Interviewer: The target is a type IV Mrr restriction endonuclease domain-containing protein from Myxococcus virescens: MKAHHDLLVELHALLQKNGWTHINEGPGAIVLWAHSPGGGPRVIFEAKTLGRHEVHQTRAALAQLFEYRHEHGSKEDELCLVVNRRLSNKRERLLAALGISVIWHDGLRFSTSHGASKTWLTKIVGAR

The starting minibinder, with 64 residues, is: MTYKEAVLKVLDEELDKIDADNAKAGTLETDEGEGQAITYRDKETGKEKAIVFVKDKVEVIELS

Here is the predicted structure of the unmutated complex.
Amino acid sequence: MKAHHDLLVELHALLQKNGWTHINEGPGAIVLWAHSPGGGPRVIFEAKTLGRHEVHQTRAALAQLFEYRHEHGSKEDELCLVVNRRLSNKRERLLAALGISVIWHDGLRFSTSHGASKTWLTKIVGAR
Amino acid sequence: MTYKEAVLKVLDEELDKIDADNAKAGTLETDEGEGQAITYRDKETGKEKAIVFVKDKVEVIELS
């Protein structure tokens, strides 16, 4: 099972390989941010290893994403939650309404339930 | 209390009240300037509310 540090290591390597720039890890290596290619947005990523308390972990992740954008980002930055398994449909709908994209790593690749809803997501989902 | 702790406290109180079909992330003009905001209908009361992130605060306000 991947810890959230390992999730960010996997993501970092993938972003480097796929043309993302200015890739940075925040203090504690649980937050990563990078500029999407092709003039796309900067994206702030927060990793969580989901356990039994998906609801509480989701709230904690939201707080960390909003805080990080506040401290280090701008209002145009995209927010993305990175998890080790798919969240429930209801949780994903809520996060989407709050402006949060979600990806998960299934052990092989990153996936999202929303398909190619954002251009920068297509540059993560299905990439190797 | 840190900013992250303040945000978590607000989310712990408000998140279960957010009607996802009537919620939107965006910006809101405030007395302290333009802030990032989540506007939503409180599904328990029907009131329109916002969680507003501006400067060193996170606050819940009623819009209607």

Where do they meet?

Designer: The binder's first helix lies along the target helix spanning Arg59 to His70, while its loops and strands reach target Lys75, Arg93, Leu94 and Leu98. All structures and binding outcomes here are computed estimates, and none has been measured.

Interviewer: Does the L11W, Q36E mutant lose or gain affinity against the starting baseline?

Designer: It loses predicted affinity. Binder Leu11 packs against target Leu62, Ala63 and Phe66, and binder Gln36 hydrogen-bonds to target Arg69. Tryptophan may be too bulky, but the mutant has no reliable pose to separate the changes.

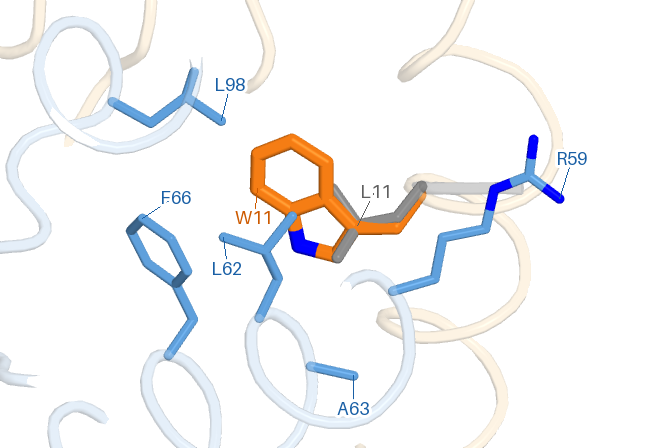
L11W near target Leu62, Ala63 and Phe66, with the old side chain gray, the new one orange and target residues blue. Here and below, any dashes link polar atoms that lie close in one sampled model; some don't hold up in repeat predictions, and the text doesn't count them.

Interviewer: Would L11G with L15K be a step backward?

Designer: Yes, predicted binding worsens sharply, and the pose becomes uncertain. Both helix leucines touch target Leu62. Glycine removes a side chain and can destabilize helices, while lysine brings positive charge near target Arg59.

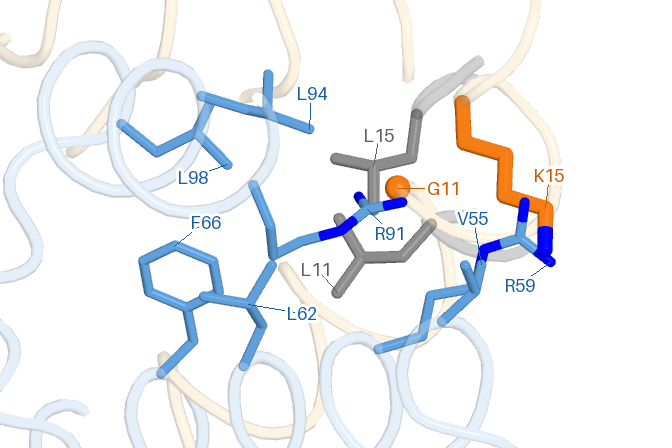
L15K and L11G laid onto the earlier pose, near target Arg59, Leu62 and Leu94.

Interviewer: How do I18V and A25S alter the interaction?

Designer: They leave the predicted interaction about the same. In the binder's loop, valine still covers target Leu94. On the first strand, serine only grazes target Leu98, where alanine packed, but binder Leu15 now reaches that residue, perhaps compensating.

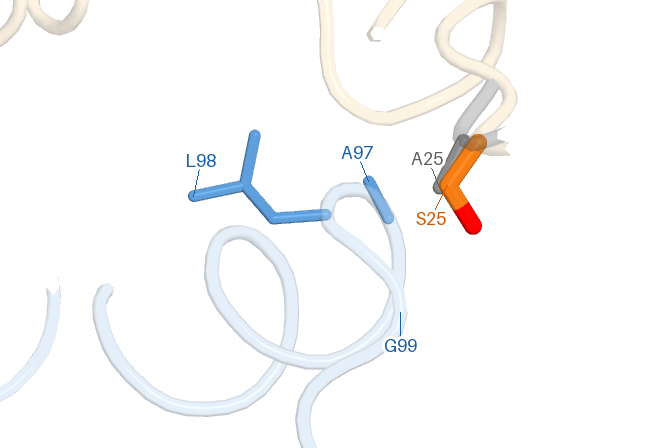
A25S beside target Ala97, Leu98 and Gly99.

Interviewer: Do I18G, Q36I, I38V and K55Y improve or spoil binding?

Designer: They spoil predicted binding badly. The original residues contact target Leu94, Arg69, Phe66 and His70, respectively. Trimming both isoleucines could remove important hydrophobic surface, though without a dependable pose that is guesswork.

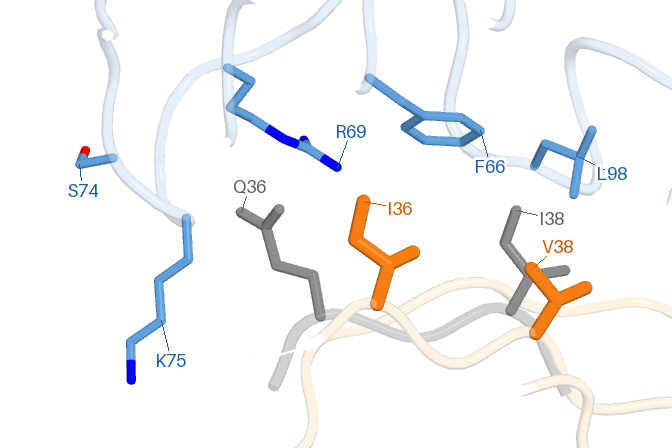
Q36I and I38V near target Phe66, Arg69, Lys75 and Leu98.

Interviewer: Is affinity lost or gained with L15Q, D16N, A23P and K24R?

Designer: Much is lost in the prediction, and no clear pose emerges. Asparagine cannot keep binder Asp16's salt bridge to target Arg59, and proline may distort the loop near target Ala97. No single change can be blamed.

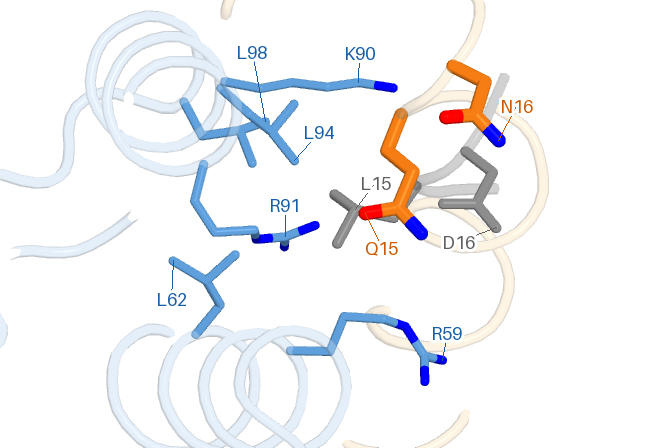
L15Q and D16N near target Arg59, Arg91 and Leu94.

Interviewer: Would L11G with A20L set the binder back?

Designer: Yes, a long way in the prediction, with no settled pose. Binder Ala20 rests on target Leu94, where leucine might crowd the loop. However, both mutants carrying L11G fall sharply, which casts suspicion on the glycine.

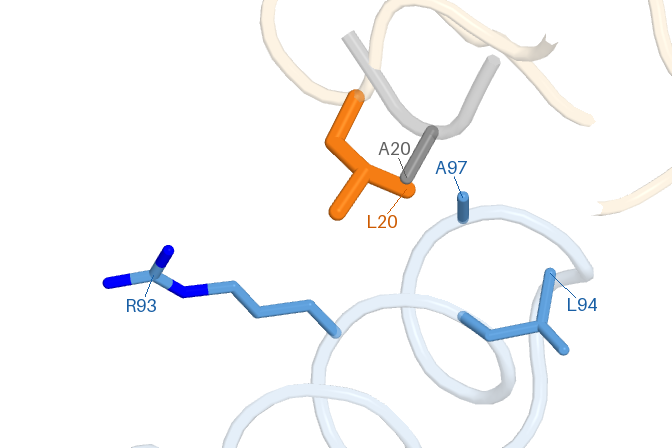
A20L beside target Arg93, Leu94 and Ala97.

Interviewer: What do L8F and F53W do to the interaction?

Designer: The modelled interaction is diminished. On the helix, Phe8 keeps target Ala63 but trades Arg59 for Ala60. On the third strand, Trp53 adds target His70 to its Phe66 contact. Binder Val7 and Leu11 both lose target Phe66, suggesting that the larger rings disturb neighboring packing.

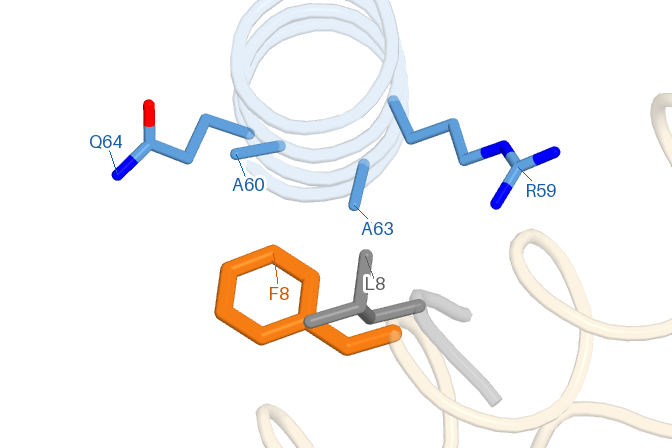
L8F near target Arg59, Ala60 and Ala63.

Interviewer: Do Y3F, D21K, A23I and E34N help or harm binding?

Designer: They greatly harm predicted binding, leaving the pose unresolved. Binder Tyr3 lies against target Glu67 and His70, while binder Asp21 and Glu34 pair with target Arg93 and Lys75. Reversing one acidic charge and neutralizing the other plausibly contributes.

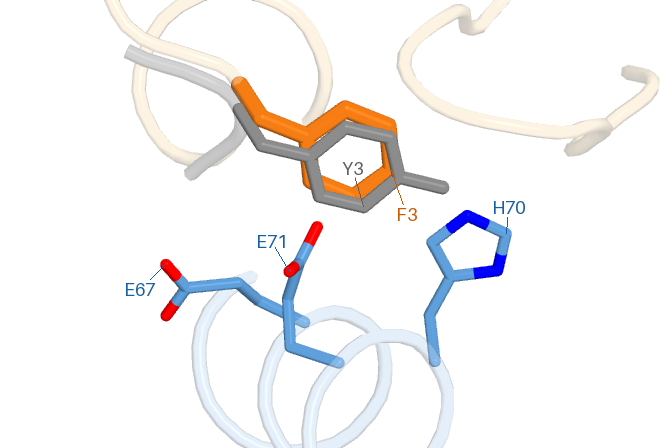
Y3F beside target Glu67, His70 and Glu71.

Interviewer: Does the L15Q, K24Y mutant lose or gain affinity?

Designer: Neither, by prediction. Binder Gln15 exchanges packing on target Arg59, Leu62 and Leu94 for a hydrogen bond to Arg91, and binder Asp16 loses its salt bridge. Gains and losses may cancel. Binder Tyr24, like the lysine, only brushes target Ala97.

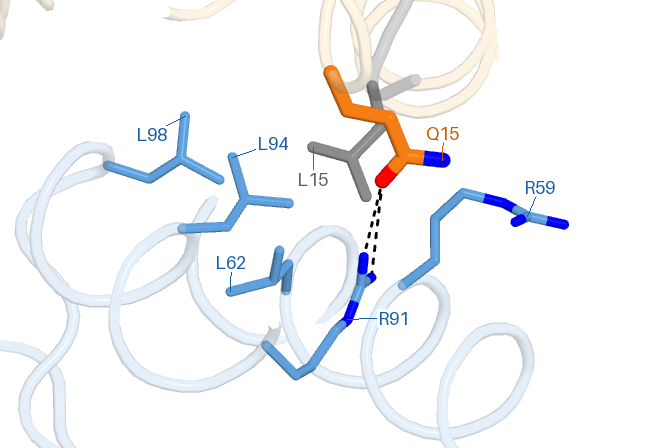
L15Q among target Arg59, Leu62, Arg91 and Leu94.

Interviewer: Would D56E be a step backward?

Designer: No, the prediction is more like standing still. Binder Asp56, in a loop, hardly reaches target His70, and glutamate makes no lasting contact. The backbone of binder Val54 gains a hydrogen bond to that histidine, without evident benefit.

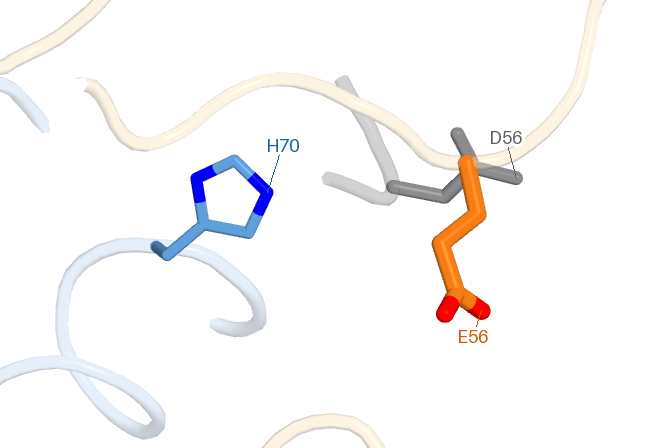
D56E near target His70.

Interviewer: How does L15K alone alter the interaction?

Designer: Its predicted strength is essentially unaltered. Lysine gives up the leucine's packing, while binder Leu11 picks up target Leu98 and binder Ala20 picks up target Arg93. This tolerance points further toward L11G as the trouble in their earlier pairing.

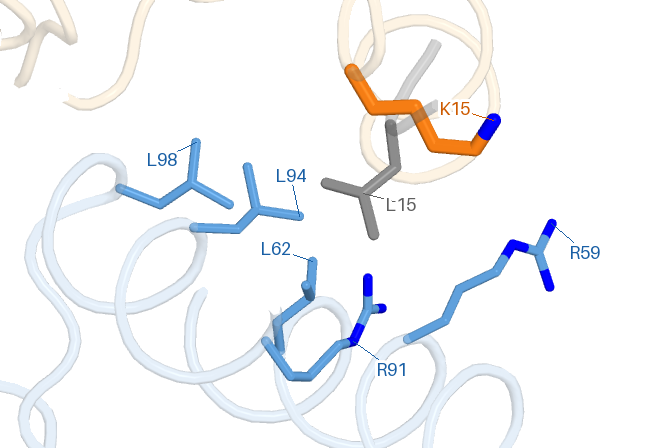
L15K near target Arg59, Arg91 and Leu94.

Interviewer: Do K4R and L15Q tend to improve or spoil binding?

Designer: They improve predicted binding and become the baseline. Binder Arg4 keeps lysine's packing on target Ala63, Gln64 and Glu67, and adds a salt bridge to Glu67. Binder Gln15 again bonds to target Arg91. Since L15Q with K24Y makes little difference, arginine is the likelier contributor, though it is not tested alone.

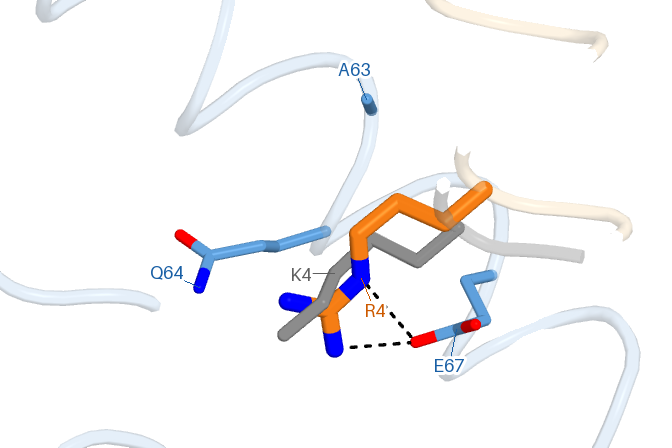
K4R beside target Ala63, Gln64 and Glu67.

Interviewer: Does A20P lose or gain affinity against this baseline?

Designer: Neither is predicted, so the baseline stays. Proline sits against target Arg93 and Leu94, which alanine now only skims. The contacts don't explain why closer packing brings no gain.

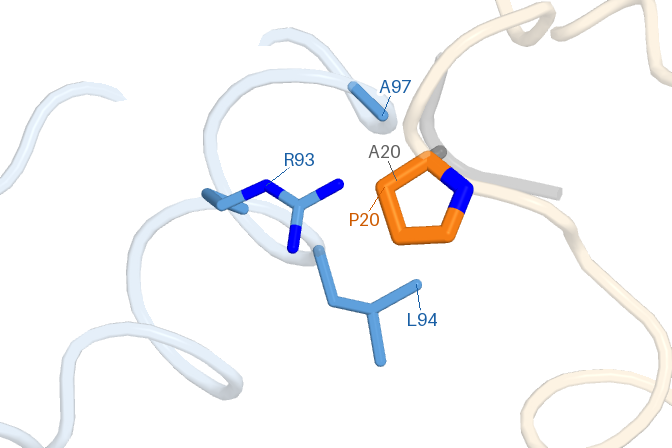
A20P beside target Arg93, Leu94 and Ala97.

Interviewer: Would R4I, D12L, Q15K and A20N be a step backward?

Designer: Yes, predicted binding worsens greatly, with no trustworthy pose. Hydrophobic replacements cannot preserve the salt bridges from binder Arg4 to target Glu67 and binder Asp12 to target Arg59. That may matter, as may losing binder Gln15's hydrogen bond.

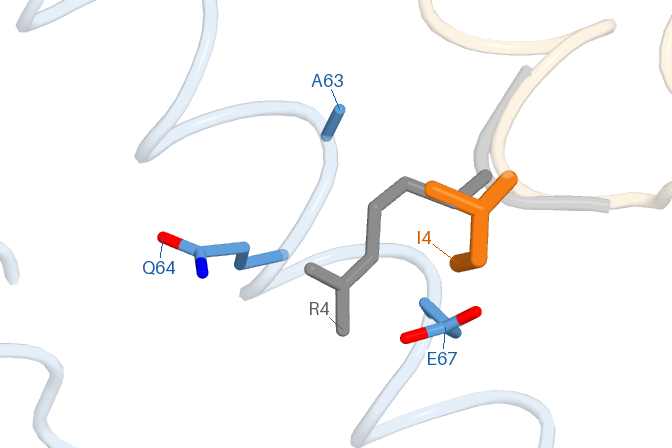
R4I laid onto the earlier pose, near target Ala63, Gln64 and Glu67.

Interviewer: What is the effect of Y3R, R4E, I18Y and D21Q?

Designer: The computed interaction is severely diminished, and the binder's placement is uncertain. Binder Glu4 would face target Glu67, turning attraction into likely repulsion. The changes also replace the ring against target His70 and the isoleucine on target Leu94, so the cause may be shared.

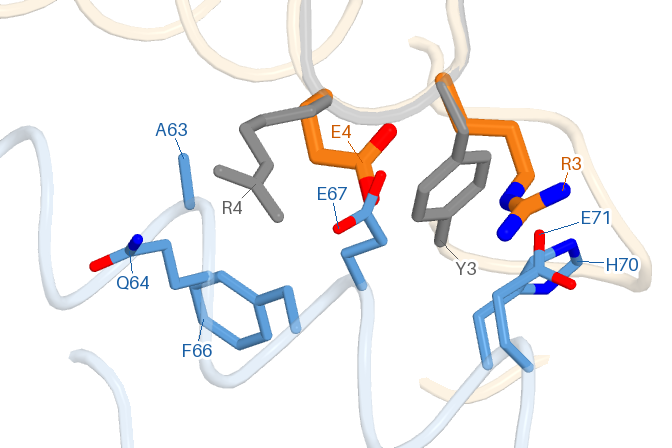
R4E and Y3R laid onto the earlier pose, near target Glu67 and His70.

Interviewer: Does A25M improve or spoil binding?

Designer: It improves predicted binding and is carried forward. Binder Ala25 only grazes target Ala97, Leu98 and Gly99, whereas methionine packs against Gly99. Its flexible length probably suits the space beside that glycine. Binder Tyr3 also gains target Phe66, although binder Gln36 stops packing on target Arg69.

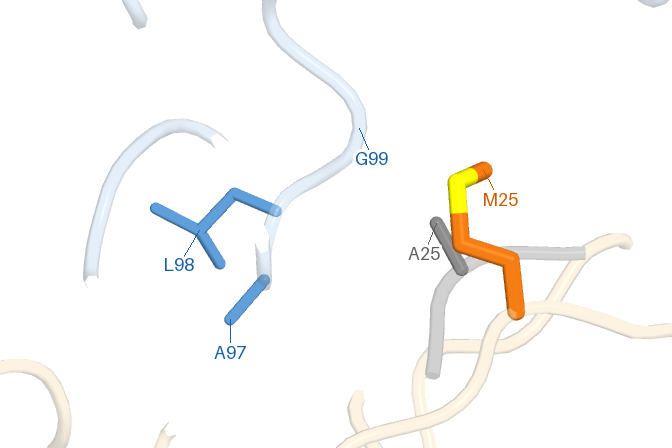
A25M beside target Ala97, Leu98 and Gly99.

Interviewer: Do Q15L, M25A, Q36I and I38T lose or gain affinity?

Designer: They gain predicted affinity, making a new baseline. Binder Leu15 trades the hydrogen bond for packing on target Arg59 and Leu94. Binder Ala25 gives up target Gly99 but pairs backbone to backbone with Ala97. On the second strand, Ile36 loses glutamine's bond to the target Lys75 backbone but packs against Arg69 and Lys75. Binder Thr38 keeps target Leu98 and hydrogen-bonds to the Ala97 backbone, which isoleucine's side chain cannot do. The strands may fit more snugly, but the credit belongs to the group.

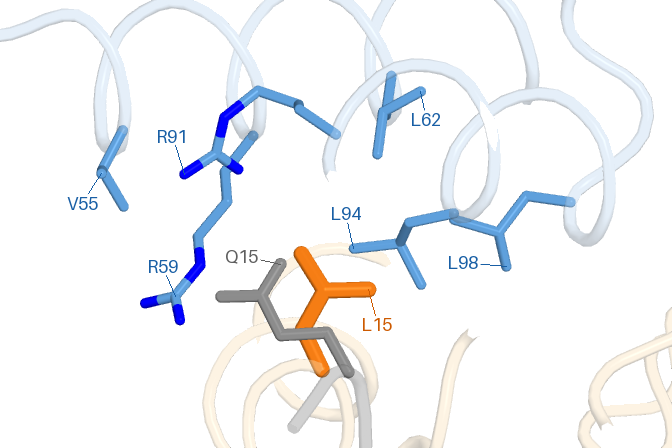
Q15L among target Arg59, Arg91 and Leu94.

Interviewer: Would R4L, D12V, A25R and E34R be a step backward?

Designer: Yes, a large one in the prediction. Binder Leu4, Val12 and Arg34 still touch target Glu67, Arg59 and Lys75, respectively, but the salt bridges are gone. Binder Arg25 loses the backbone bond to target Ala97 and sits near the like charge of Arg69. Poorer charge matching is a likely explanation.

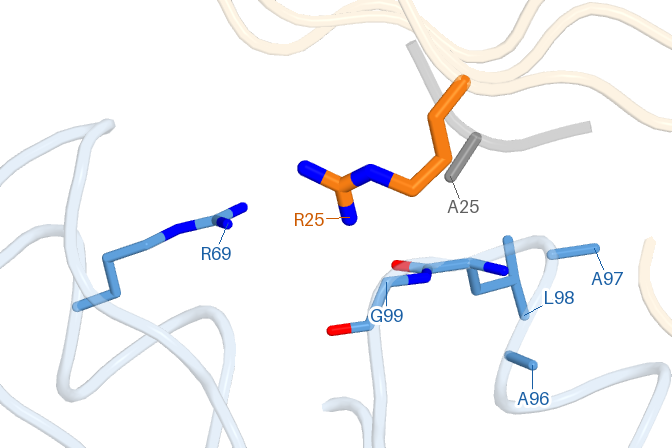
A25R near target Arg69, Ala97 and Gly99.

Interviewer: Which design comes out best overall?

Designer: The Q15L, M25A, Q36I, I38T mutant. With positions 15 and 25 restored, it differs from the start by K4R, Q36I and I38T. Its predicted binding is far better, and its modelled interface is confident.

Its sequence is: MTYREAVLKVLDEELDKIDADNAKAGTLETDEGEGIATTYRDKETGKEKAIVFVKDKVEVIELS

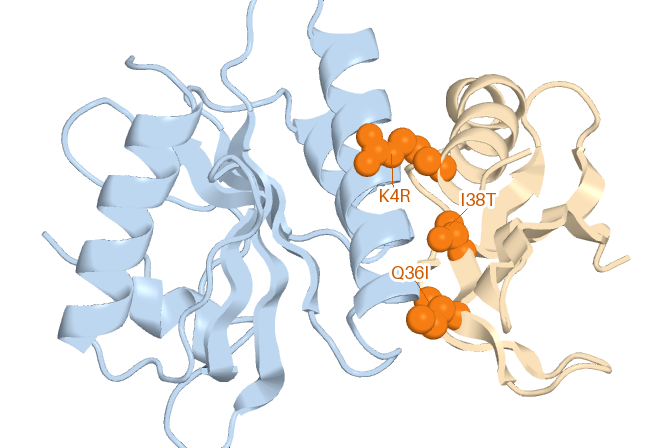
The final complex, with the target pale blue, the binder pale orange and side chains that differ from the start as orange spheres.

Interviewer: What does this target want from a binder?

Designer: The predictions favor a hydrophobic center bordered by matched charges. On the binder's helix, Val7, Leu8 and Leu11 cover target Leu62, Ala63 and Phe66, supported by Tyr3 and the strand residue Phe53. Binder Leu15, Ile18 and Ala20 cover target Leu94.

Around them, the favored pattern is arginine at binder position 4 for target Glu67, and acids at 12 and 16 for target Arg59, at 21 for Arg93 and at 34 for Lys75. On the strands, isoleucine at 36 lies along target Arg69 and Lys75, while alanine at 25 and threonine at 38 bond to the Ala97 backbone. Methionine at 25 also helps in an earlier setting, and binder positions 15 and 56 tolerate some variation.

The predictions disfavor glycine or tryptophan at binder position 11, larger rings at 8 and 53 together, and removing or reversing the paired charges. Those warnings come from combined changes, so each individual cost remains uncertain.